# A two-helix surface against a cupredoxin-like copper protein

## The target and its site

The target is a copper-binding protein of the plastocyanin/azurin family from Gammaproteobacteria, and the sequence studied may be one domain of it. Proteins of this family typically carry electrons by means of a bound copper ion. The binder is a minibinder of 68 residues.

Target sequence: MIRLKLSCQALLALSLVAIMTTATAGGGAVAQVEIIKFKFLPQVISIKAGQTVRWVNREKRQYHSVWFEQLGDPESDYLFPDDTYERSFDSVGEFPYRCGPHPEMTGIVRVE

Starting binder sequence: QSERERKKRLLTEFFKEMKALYKLLGVDDEVADDIINDMMRELRENMSPEQVERALEIVKEARRRAAQ

In silico complex, binder last:
Amino acid sequence: MIRLKLSCQALLALSLVAIMTTATAGGGAVAQVEIIKFKFLPQVISIKAGQTVRWVNREKRQYHSVWFEQLGDPESDYLFPDDTYERSFDSVGEFPYRCGPHPEMTGIVRVE
Amino acid sequence: QSERERKKRLLTEFFKEMKALYKLLGVDDEVADDIINDMMRELRENMSPEQVERALEIVKEARRRAAQ
Repeated sequence: MIRLKLSCQALLALSLVAIMTTATAGGGAVAQVEIIKFKFLPQVISIKAGQTVRWVNREKRQYHSVWFEQLGDPESDYLFPDDTYERSFDSVGEFPYRCGPHPEMTGIVRVE
Repeated sequence: QSERERKKRLLTEFFKEMKALYKLLGVDDEVADDIINDMMRELRENMSPEQVERALEIVKEARRRAAQ
């Protein structure tokens, strides 16, 4: 009886940890682009209208930015390692962007 | 919002002015990036937004004088 009760308490504690970890995983419909080795990965990302894209800089040292220049948006603030940038897309279409400092770094957000 | 977002914006403006100054002085883009990458950690960890704003004004003046 005592050994059974301790096992139930341990299982309950483990279940609470698992529930907490799954609850923290549900952050809504956010798609992610990684910035590494002077690239946006994936270079073309497809999302649904209303979704958000998050860029995360995974470089060890190098800063970058996200700039929807053709939309007339301002360039994002510089993203140093581990910095993030988010943008929501409410309209269907294709939205090309680039890094400001490194114009050869390009990507596309495709909204369906 | 907040003080963190203001500091990020100020740091971005500061480093844009630094790149413009380095270009006027003939520094290679790769060397300028290396200096900026090293300097950014120091400024994020050790300077307030007000100190960054003062540093920005100094770099703007240095750039104006270098352009003469």

The site consists mostly of loops. One part is basic and polar, with K60, R61 and Q62 leading to Y63. Another is acidic, with E75 and D77 on a loop and D83 on a strand. Between these charged regions lie Y78, F80 and P81, while P101 and H102 come from a separate loop near Y63. A binder therefore meets positive charge, negative charge and aromatic surface within one small area.

The starting binder answers with two helices. On helix 1, K16 pairs with the target's E75, F15 packs against Y78 and F80, T12 contacts D77 and Y78, and K19 hydrogen-bonds to Y63. E5 sits close to D77, a like charge. On helix 2, D34 and D38 pair with R61, D33 hydrogen-bonds to Y63 and H102, N37 holds Q62 and Y63, I36 and M40 cover the aromatic residues, and R44 pairs with D83.

All structures and all effects on binding described here are computed, and none has been tested by experiment. Each mutant is compared with the parent sequence, meaning the best design up to that point.

## Helix 1 beside Y63 and P101

The K19R mutant is expected to enhance affinity by a large margin, and its mutation is carried into the parent sequence. In the parent, K19 on the binder's helix 1 hydrogen-bonds to the target's Y63. R19 keeps that bond, adds another to the backbone of P101, and packs against the P101 ring. Arginine's larger, flat, charged end group probably lets it serve both residues at once. The binder's D33 also gains a packing contact with Q62.

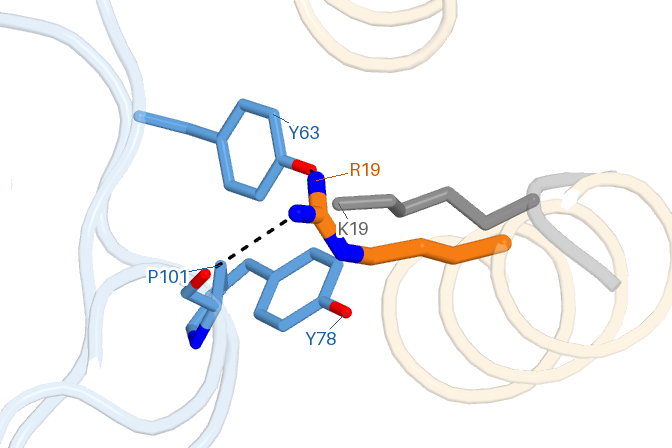
Close-up of K19R with target residues Y63, Y78 and P101; the old side chain is gray, the new one orange and the target blue. Here and below, any dashes link polar atoms that lie close in one sampled model; the text counts only contacts that most of the models share.

## Helix 2 over R61 and Q62

The N37D mutant is predicted to be strongly harmful, so the parent sequence stands. N37, on helix 2, packs on the target's R61 and Q62 and hydrogen-bonds to Q62 and to the backbone of Y63. D37 retains only the packing on Q62. Aspartate is close to asparagine in size, so the likely problem is the exchange of a neutral amide for a charged acid. New contacts from the binder's L11 and R44 to F80, and from R44 to the backbone of P81, do not compensate.

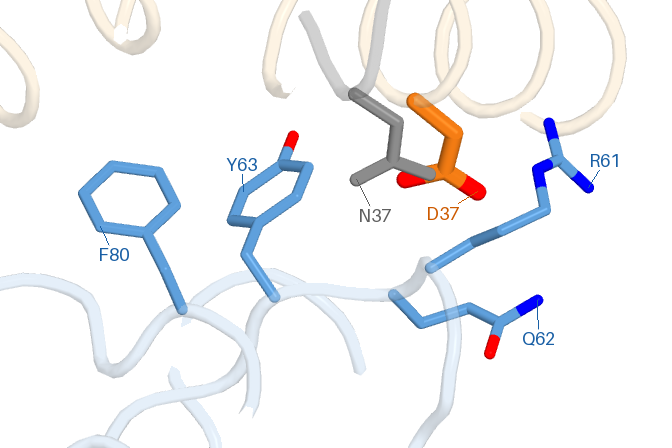
Close-up of N37D with target residues R61, Q62, Y63 and F80.

The D34Q mutant is predicted to be harmless, scoring about level with the parent sequence, which is kept. D34 forms a salt bridge with the target's R61, whereas Q34 makes no lasting contact with the target. The binder's D38 also pairs with R61, which may be why the loss costs so little.

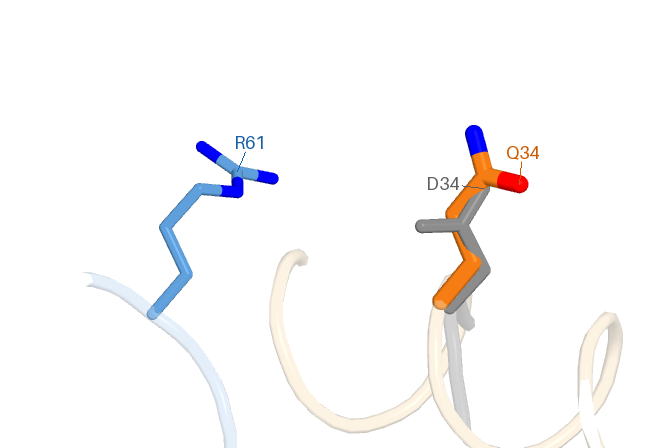
Close-up of D34Q with target residue R61.

## Helix 1 facing the acidic residues

The K8Y mutant is also expected to leave affinity about where it was, and it is not carried forward. K8, near the start of helix 1, packs on the target's D83 in this parent; Y8 makes only marginal contact with D77. Since K8 has just this one modest contact here, there is probably little to lose. Elsewhere, the binder's R44 gains packing on F80, while K16 gives up a hydrogen bond to the backbone of S76.

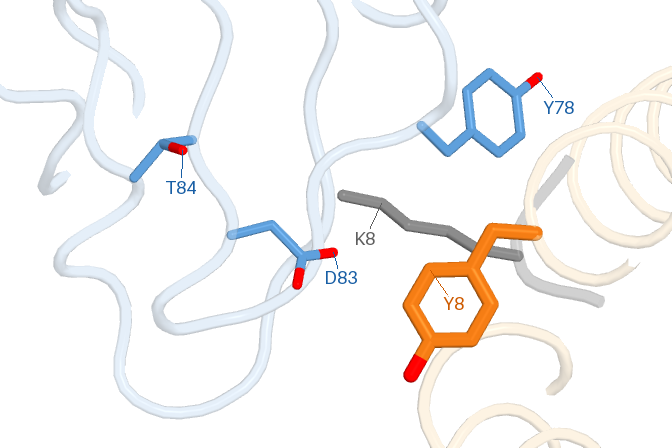
Close-up of K8Y with target residues Y78, D83 and T84.

The double mutant K8D, D33Q is far inferior by the score, and the parent sequence remains. The modeling finds no binding arrangement it can trust, so there are no new contacts to interpret. What is at stake is clear from the parent: K8 lies against the target's D83, and D33 packs on Q62 and Y63 and hydrogen-bonds to Y63 and H102. An acid at position 8 would probably be repelled by the target's acidic residues, but the two mutations come together and their shares cannot be separated.

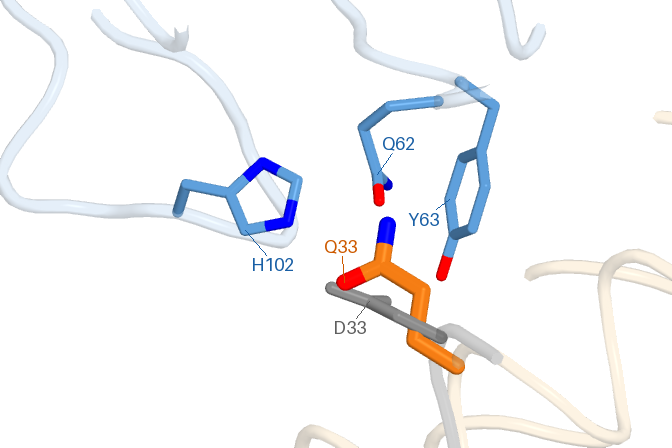
Close-up of D33Q, laid onto the earlier design's pose, with target residues Q62, Y63 and H102.

The double mutant K8L, K16R is predicted to be harmless, with no real gain, and is not adopted. R16 reproduces every contact of K16: the salt bridge with the target's E75, the packing on E75 and Y78, and the hydrogen bond to the backbone of S76. L8 merely grazes D77. Position 16 seems to accept either long basic side chain, as both keep a positive charge facing E75.

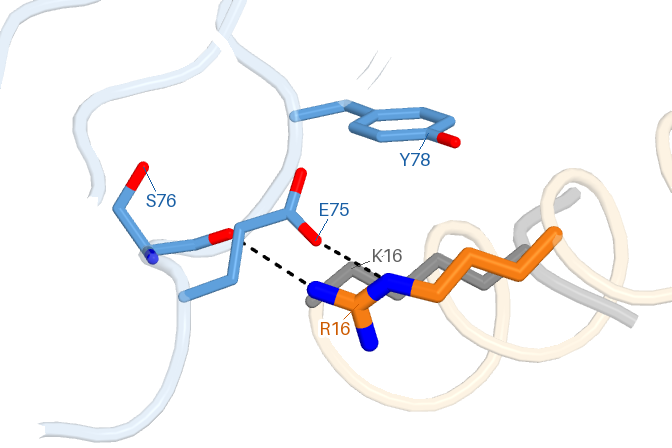
Close-up of K16R with target residues E75, S76 and Y78.

## Helix 2 between H102 and R61

The D33E mutant is expected to reduce affinity plainly, and the parent sequence is retained. E33 still hydrogen-bonds to the target's Y63 and H102, adds Q62, and keeps its packing on Y63. The local contacts therefore do not explain the drop. Glutamate's extra length may disturb the surroundings instead: the binder's N37 loses its hydrogen bond to the backbone of Y63, and K16 loses the one to the backbone of S76, although R44 gains contact with F80.

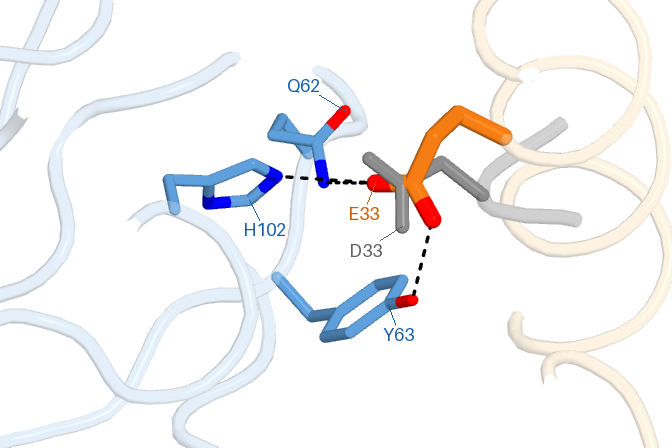
Close-up of D33E with target residues Q62, Y63 and H102.

The D38S mutant is about equal to the parent sequence by the score, and the parent is kept. The salt bridge between D38 and the target's R61 becomes a hydrogen bond from S38 to the same residue. With D34 still available to balance the charge of R61, a weaker polar partner at 38 appears to be enough.

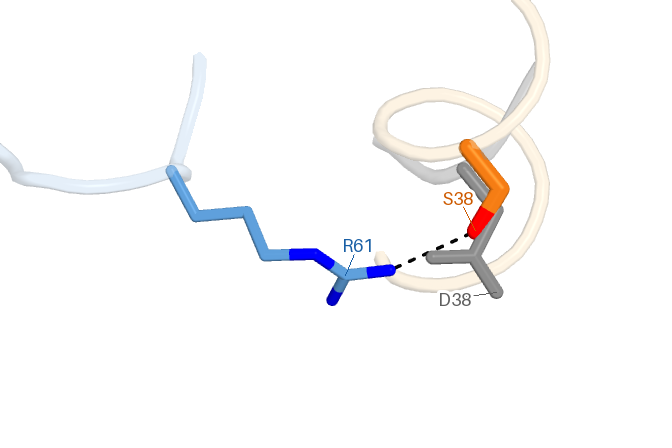
Close-up of D38S with target residue R61.

The N37T mutant is predicted to be plainly harmful and is set aside. T37 packs on the target's R61 but loses the contact with Q62 and both hydrogen bonds, to Q62 and to the backbone of Y63. Threonine is probably too small, and lacks the amide, to cover what asparagine covers.

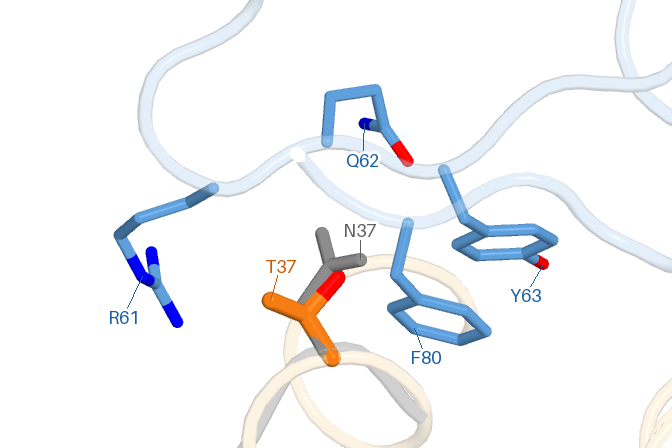
Close-up of N37T with target residues R61, Q62, Y63 and F80.

## The charge at E75 and the aromatic patch

The K16N mutant is expected to reduce affinity severely, leaving the parent sequence unchanged. Its placement on the target cannot be modeled with confidence, so only the parent's contacts can be read: K16 pairs with the target's E75, packs on E75 and Y78, and hydrogen-bonds to the backbone of S76. Asparagine is shorter and uncharged, so it cannot replace the salt bridge, which is the likeliest reason for the fall.

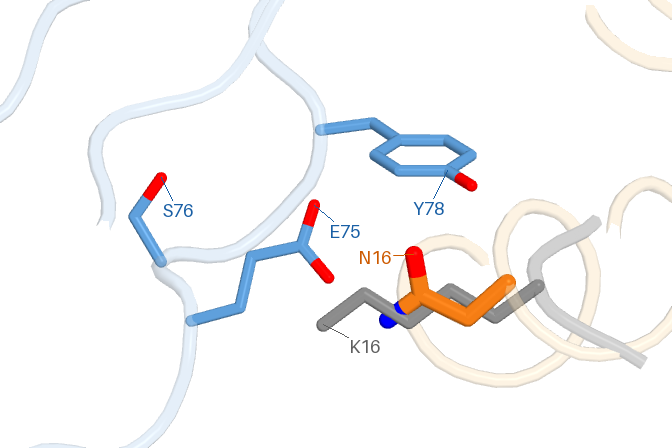
Close-up of K16N, laid onto the earlier design's pose, with target residues E75, S76 and Y78.

The F15L mutant is far inferior by the score, and F15 stays. This is instructive, because L15 touches the target's Y78 and F80 just as F15 does, and adds Y63. The binder's L11, R19 and N37 also gain aromatic contacts, while T12 loses D77, K16 loses the backbone of S76 and D33 loses Q62. A count of neighbors does not account for the result; the loss of an aromatic ring between aromatic partners may.

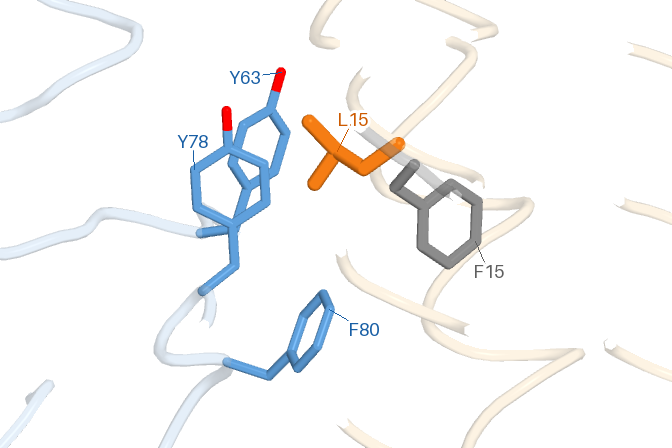
Close-up of F15L with target residues Y63, Y78 and F80.

The N37Y mutant is predicted to be neutral, and the parent sequence is not replaced. Y37 gives up the hydrogen bonds made by N37, yet it packs across the target's R61, Q62, F80 and P81 and hydrogen-bonds to the backbone of K60. The broad aromatic surface plausibly offsets the lost amide contacts. K16 on the binder loses its bond to the backbone of S76.

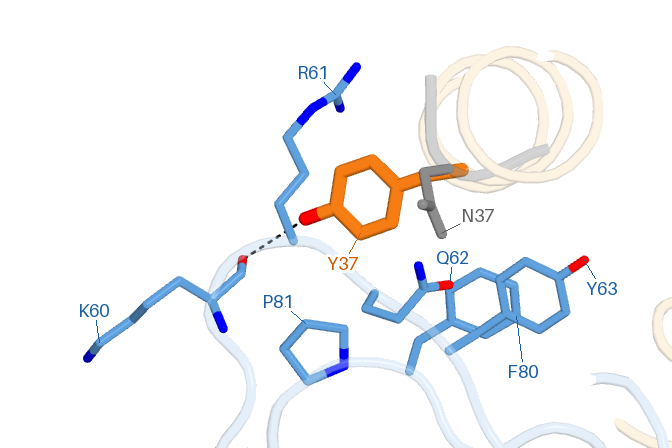
Close-up of N37Y with target residues K60, R61, Q62, Y63, F80 and P81.

The I36V mutant is expected to reduce affinity plainly and is not kept. V36 still packs on the target's Y63 and F80, as I36 does, but valine is smaller and probably fills the space less well. Around it, the binder's F15 loses contact with F80, and N37 exchanges packing on Q62 for packing on Y63.

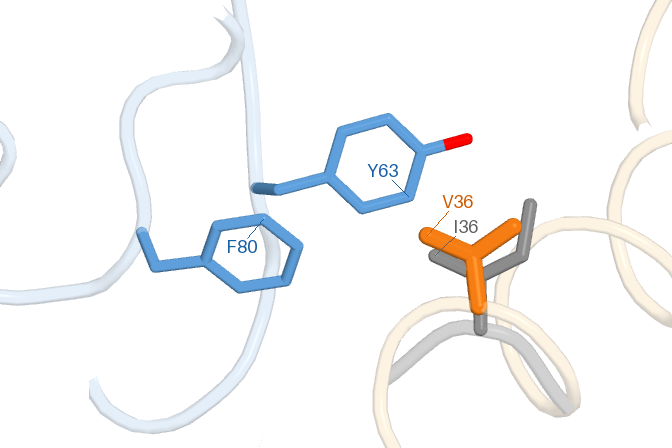
Close-up of I36V with target residues Y63 and F80.

## Helix 2 along F80 and P81

The double mutant N37F, M40E is expected to enhance affinity plainly, and both mutations enter the parent sequence. F37 replaces the amide's hydrogen bonds with packing on the target's R61, Q62, F80 and P81. E40 remains against F80, where M40 was. Broad hydrophobic cover from F37 is a reasonable explanation, but N37Y offers similar packing without a gain, and no mutant tests M40E alone, so the credit stays shared. The binder's K8 now packs on D77 and hydrogen-bonds to the backbone of Y78, whereas R44 loses its salt bridge with D83.

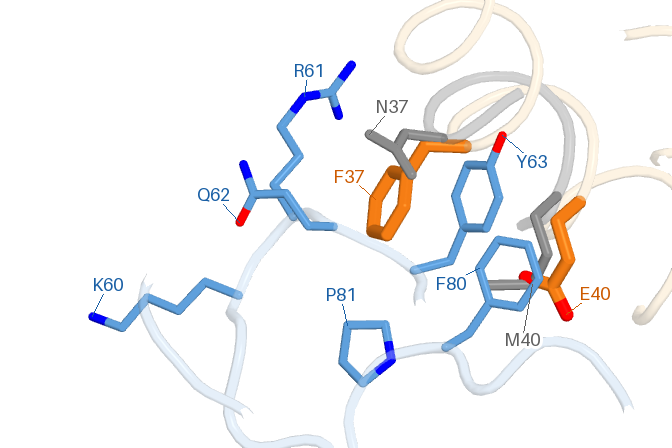
Close-up of N37F, M40E with target residues K60, R61, Q62, Y63, F80 and P81.

## Positions 8 and 32 and the acidic edge

The K8A mutant is predicted to be strongly harmful, and the parent sequence stands. In this parent, K8 forms a salt bridge with the target's D83, packs on D77 and hydrogen-bonds to the backbone of Y78; A8 has only a faint contact with D77. Removing a positive charge from beside two acids probably explains the cost, even though the binder's R9 now pairs with D77 and D33 hydrogen-bonds to Q62. K8 has more to lose here than it had when K8Y was tried.

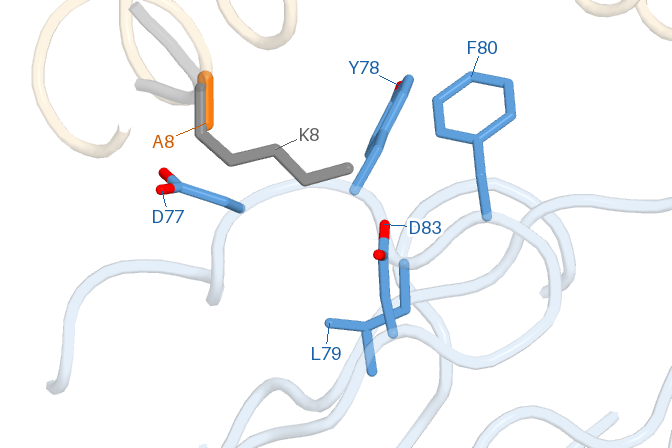
Close-up of K8A with target residues D77, Y78, L79, F80 and D83.

The A32T mutant is expected to enhance affinity plainly, and T32 joins the parent sequence. Position 32, on helix 2, has no steady contact with the target before or after the mutation. Elsewhere the binder's R9 pairs with D77 and R19 packs on Y78. The same R9 pairing appears in the much weaker-scoring K8A mutant, so it is not a sufficient explanation, and the contacts leave this gain largely unexplained.

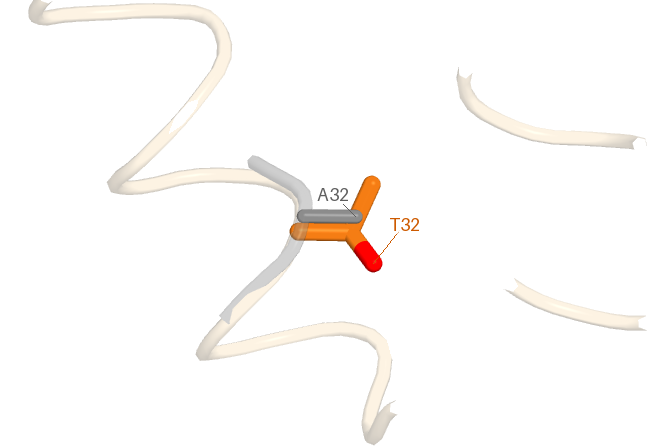
Close-up of A32T, with no target residue close enough to be drawn.

The double mutant K8A, E40H is predicted to be harmless, neither gaining nor losing noticeably, and the parent sequence is kept. A8 again loses the contacts of K8, while H40 packs on the target's F80 as E40 does. At the same time the binder's R44 forms a salt bridge with D83 and packs on F80, which I36 also contacts. R44 may thus supply the positive charge that K8 no longer provides, though the pair does not show which mutation permits this.

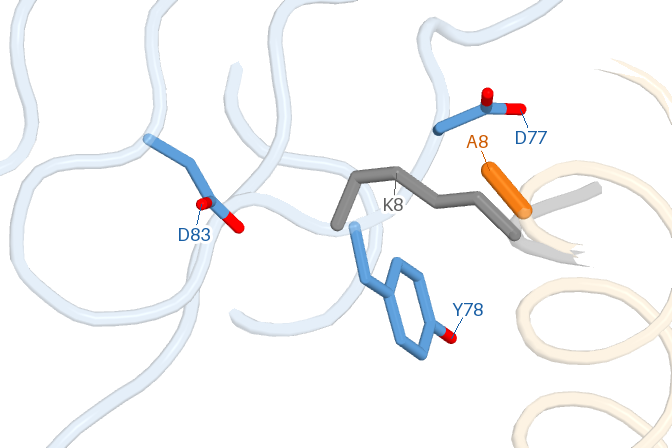
Close-up of K8A with target residues D77, Y78 and D83.

The double mutant E5Q, K8A is far inferior by the score and is rejected. No reliable placement emerges from the modeling. E5 has no steady contact with the target in this parent, whereas K8 has its full set at D77, Y78 and D83. Loss of the lysine's charge is the likelier cause, but the pair does not prove it.

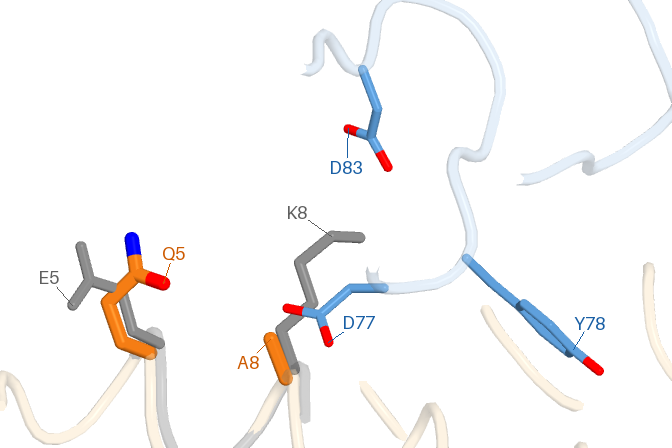
Close-up of K8A and E5Q, laid onto the earlier design's pose, with target residues D77, Y78 and D83.

## Position 15 beside Y78 and F80

The F15Y mutant is expected to leave affinity essentially unchanged, so the parent sequence is retained. Y15 packs on the target's Y78 and F80 exactly as F15 does, and the binder's D33 gains a hydrogen bond to Q62. Keeping the aromatic ring seems to be what matters, since tyrosine's added hydroxyl brings no clear benefit.

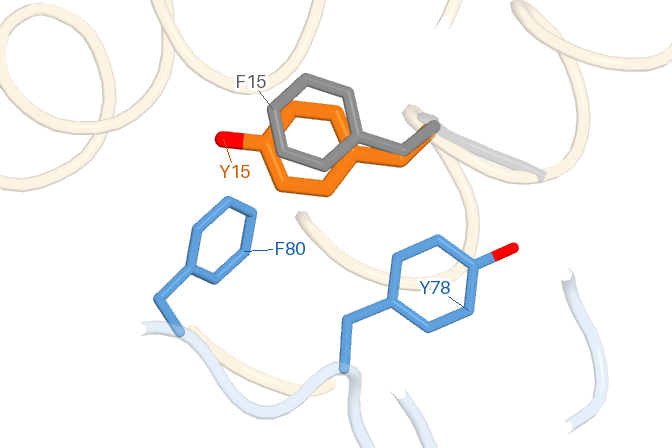
Close-up of F15Y with target residues Y78 and F80.

## The assembled interface

The best design overall is the parent sequence carrying K19R, N37F, M40E and A32T. It is predicted to bind far better than the starting binder, and its interface is modeled with confidence.

Final binder sequence: QSERERKKRLLTEFFKEMRALYKLLGVDDEVTDDIIFDMERELRENMSPEQVERALEIVKEARRRAAQ

In this model, helix 1 lines up K8, R9 and K16 against the target's D83, D77 and E75, with F15 on Y78 and F80, and R19 reaching Y63, Y78 and P101. Helix 2 sets D34 and D38 against R61, D33 against Q62, Y63 and H102, and F37 across R61, Q62, F80 and P81.

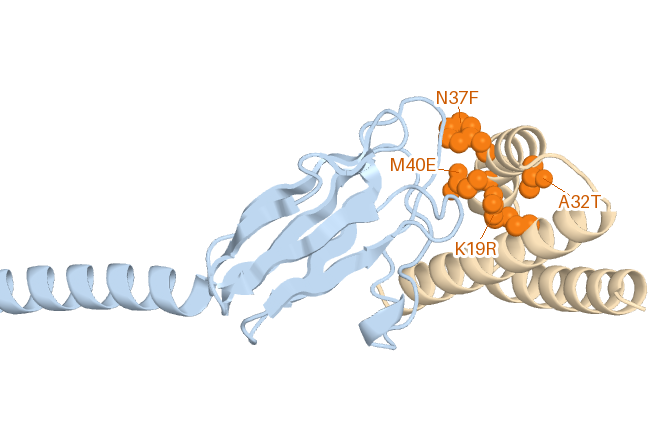
The whole final complex, with the target pale blue, the binder pale orange and the side chains that differ from the start shown as orange spheres.

## What this target wants from a binder

The predictions favor a binder whose charges mirror those of the site. Opposite E75, position 16 needs a long basic side chain; lysine and arginine both serve, and asparagine does not. Near D77 and D83, lysine at position 8 is favored once it makes its full set of contacts, although its value depends on the surrounding sequence, and an acid there is a poor prospect. At position 19, arginine is preferred to lysine for its reach to both Y63 and P101.

Facing R61, acids at 34 and 38 suit the charge, but each tolerates a neutral polar replacement while the other remains. Losing both together is untested. At position 33 aspartate is the safest choice: glutamate is predicted to be worse, and glutamine appears only in a poor double mutant.

Over the aromatic patch, position 15 needs an aromatic ring, with phenylalanine and tyrosine about equal and leucine much worse. Position 36 favors isoleucine over the smaller valine. Position 37 suits either an amide that bonds to Q62 and Y63 or a large aromatic that spreads over F80 and P81; aspartate and threonine are best avoided. Phenylalanine there is favored together with glutamate at 40, and their separate contributions remain unknown. Threonine at 32 is also favored, as a reminder that a residue without target contacts can still shift a prediction for reasons the contacts do not reveal.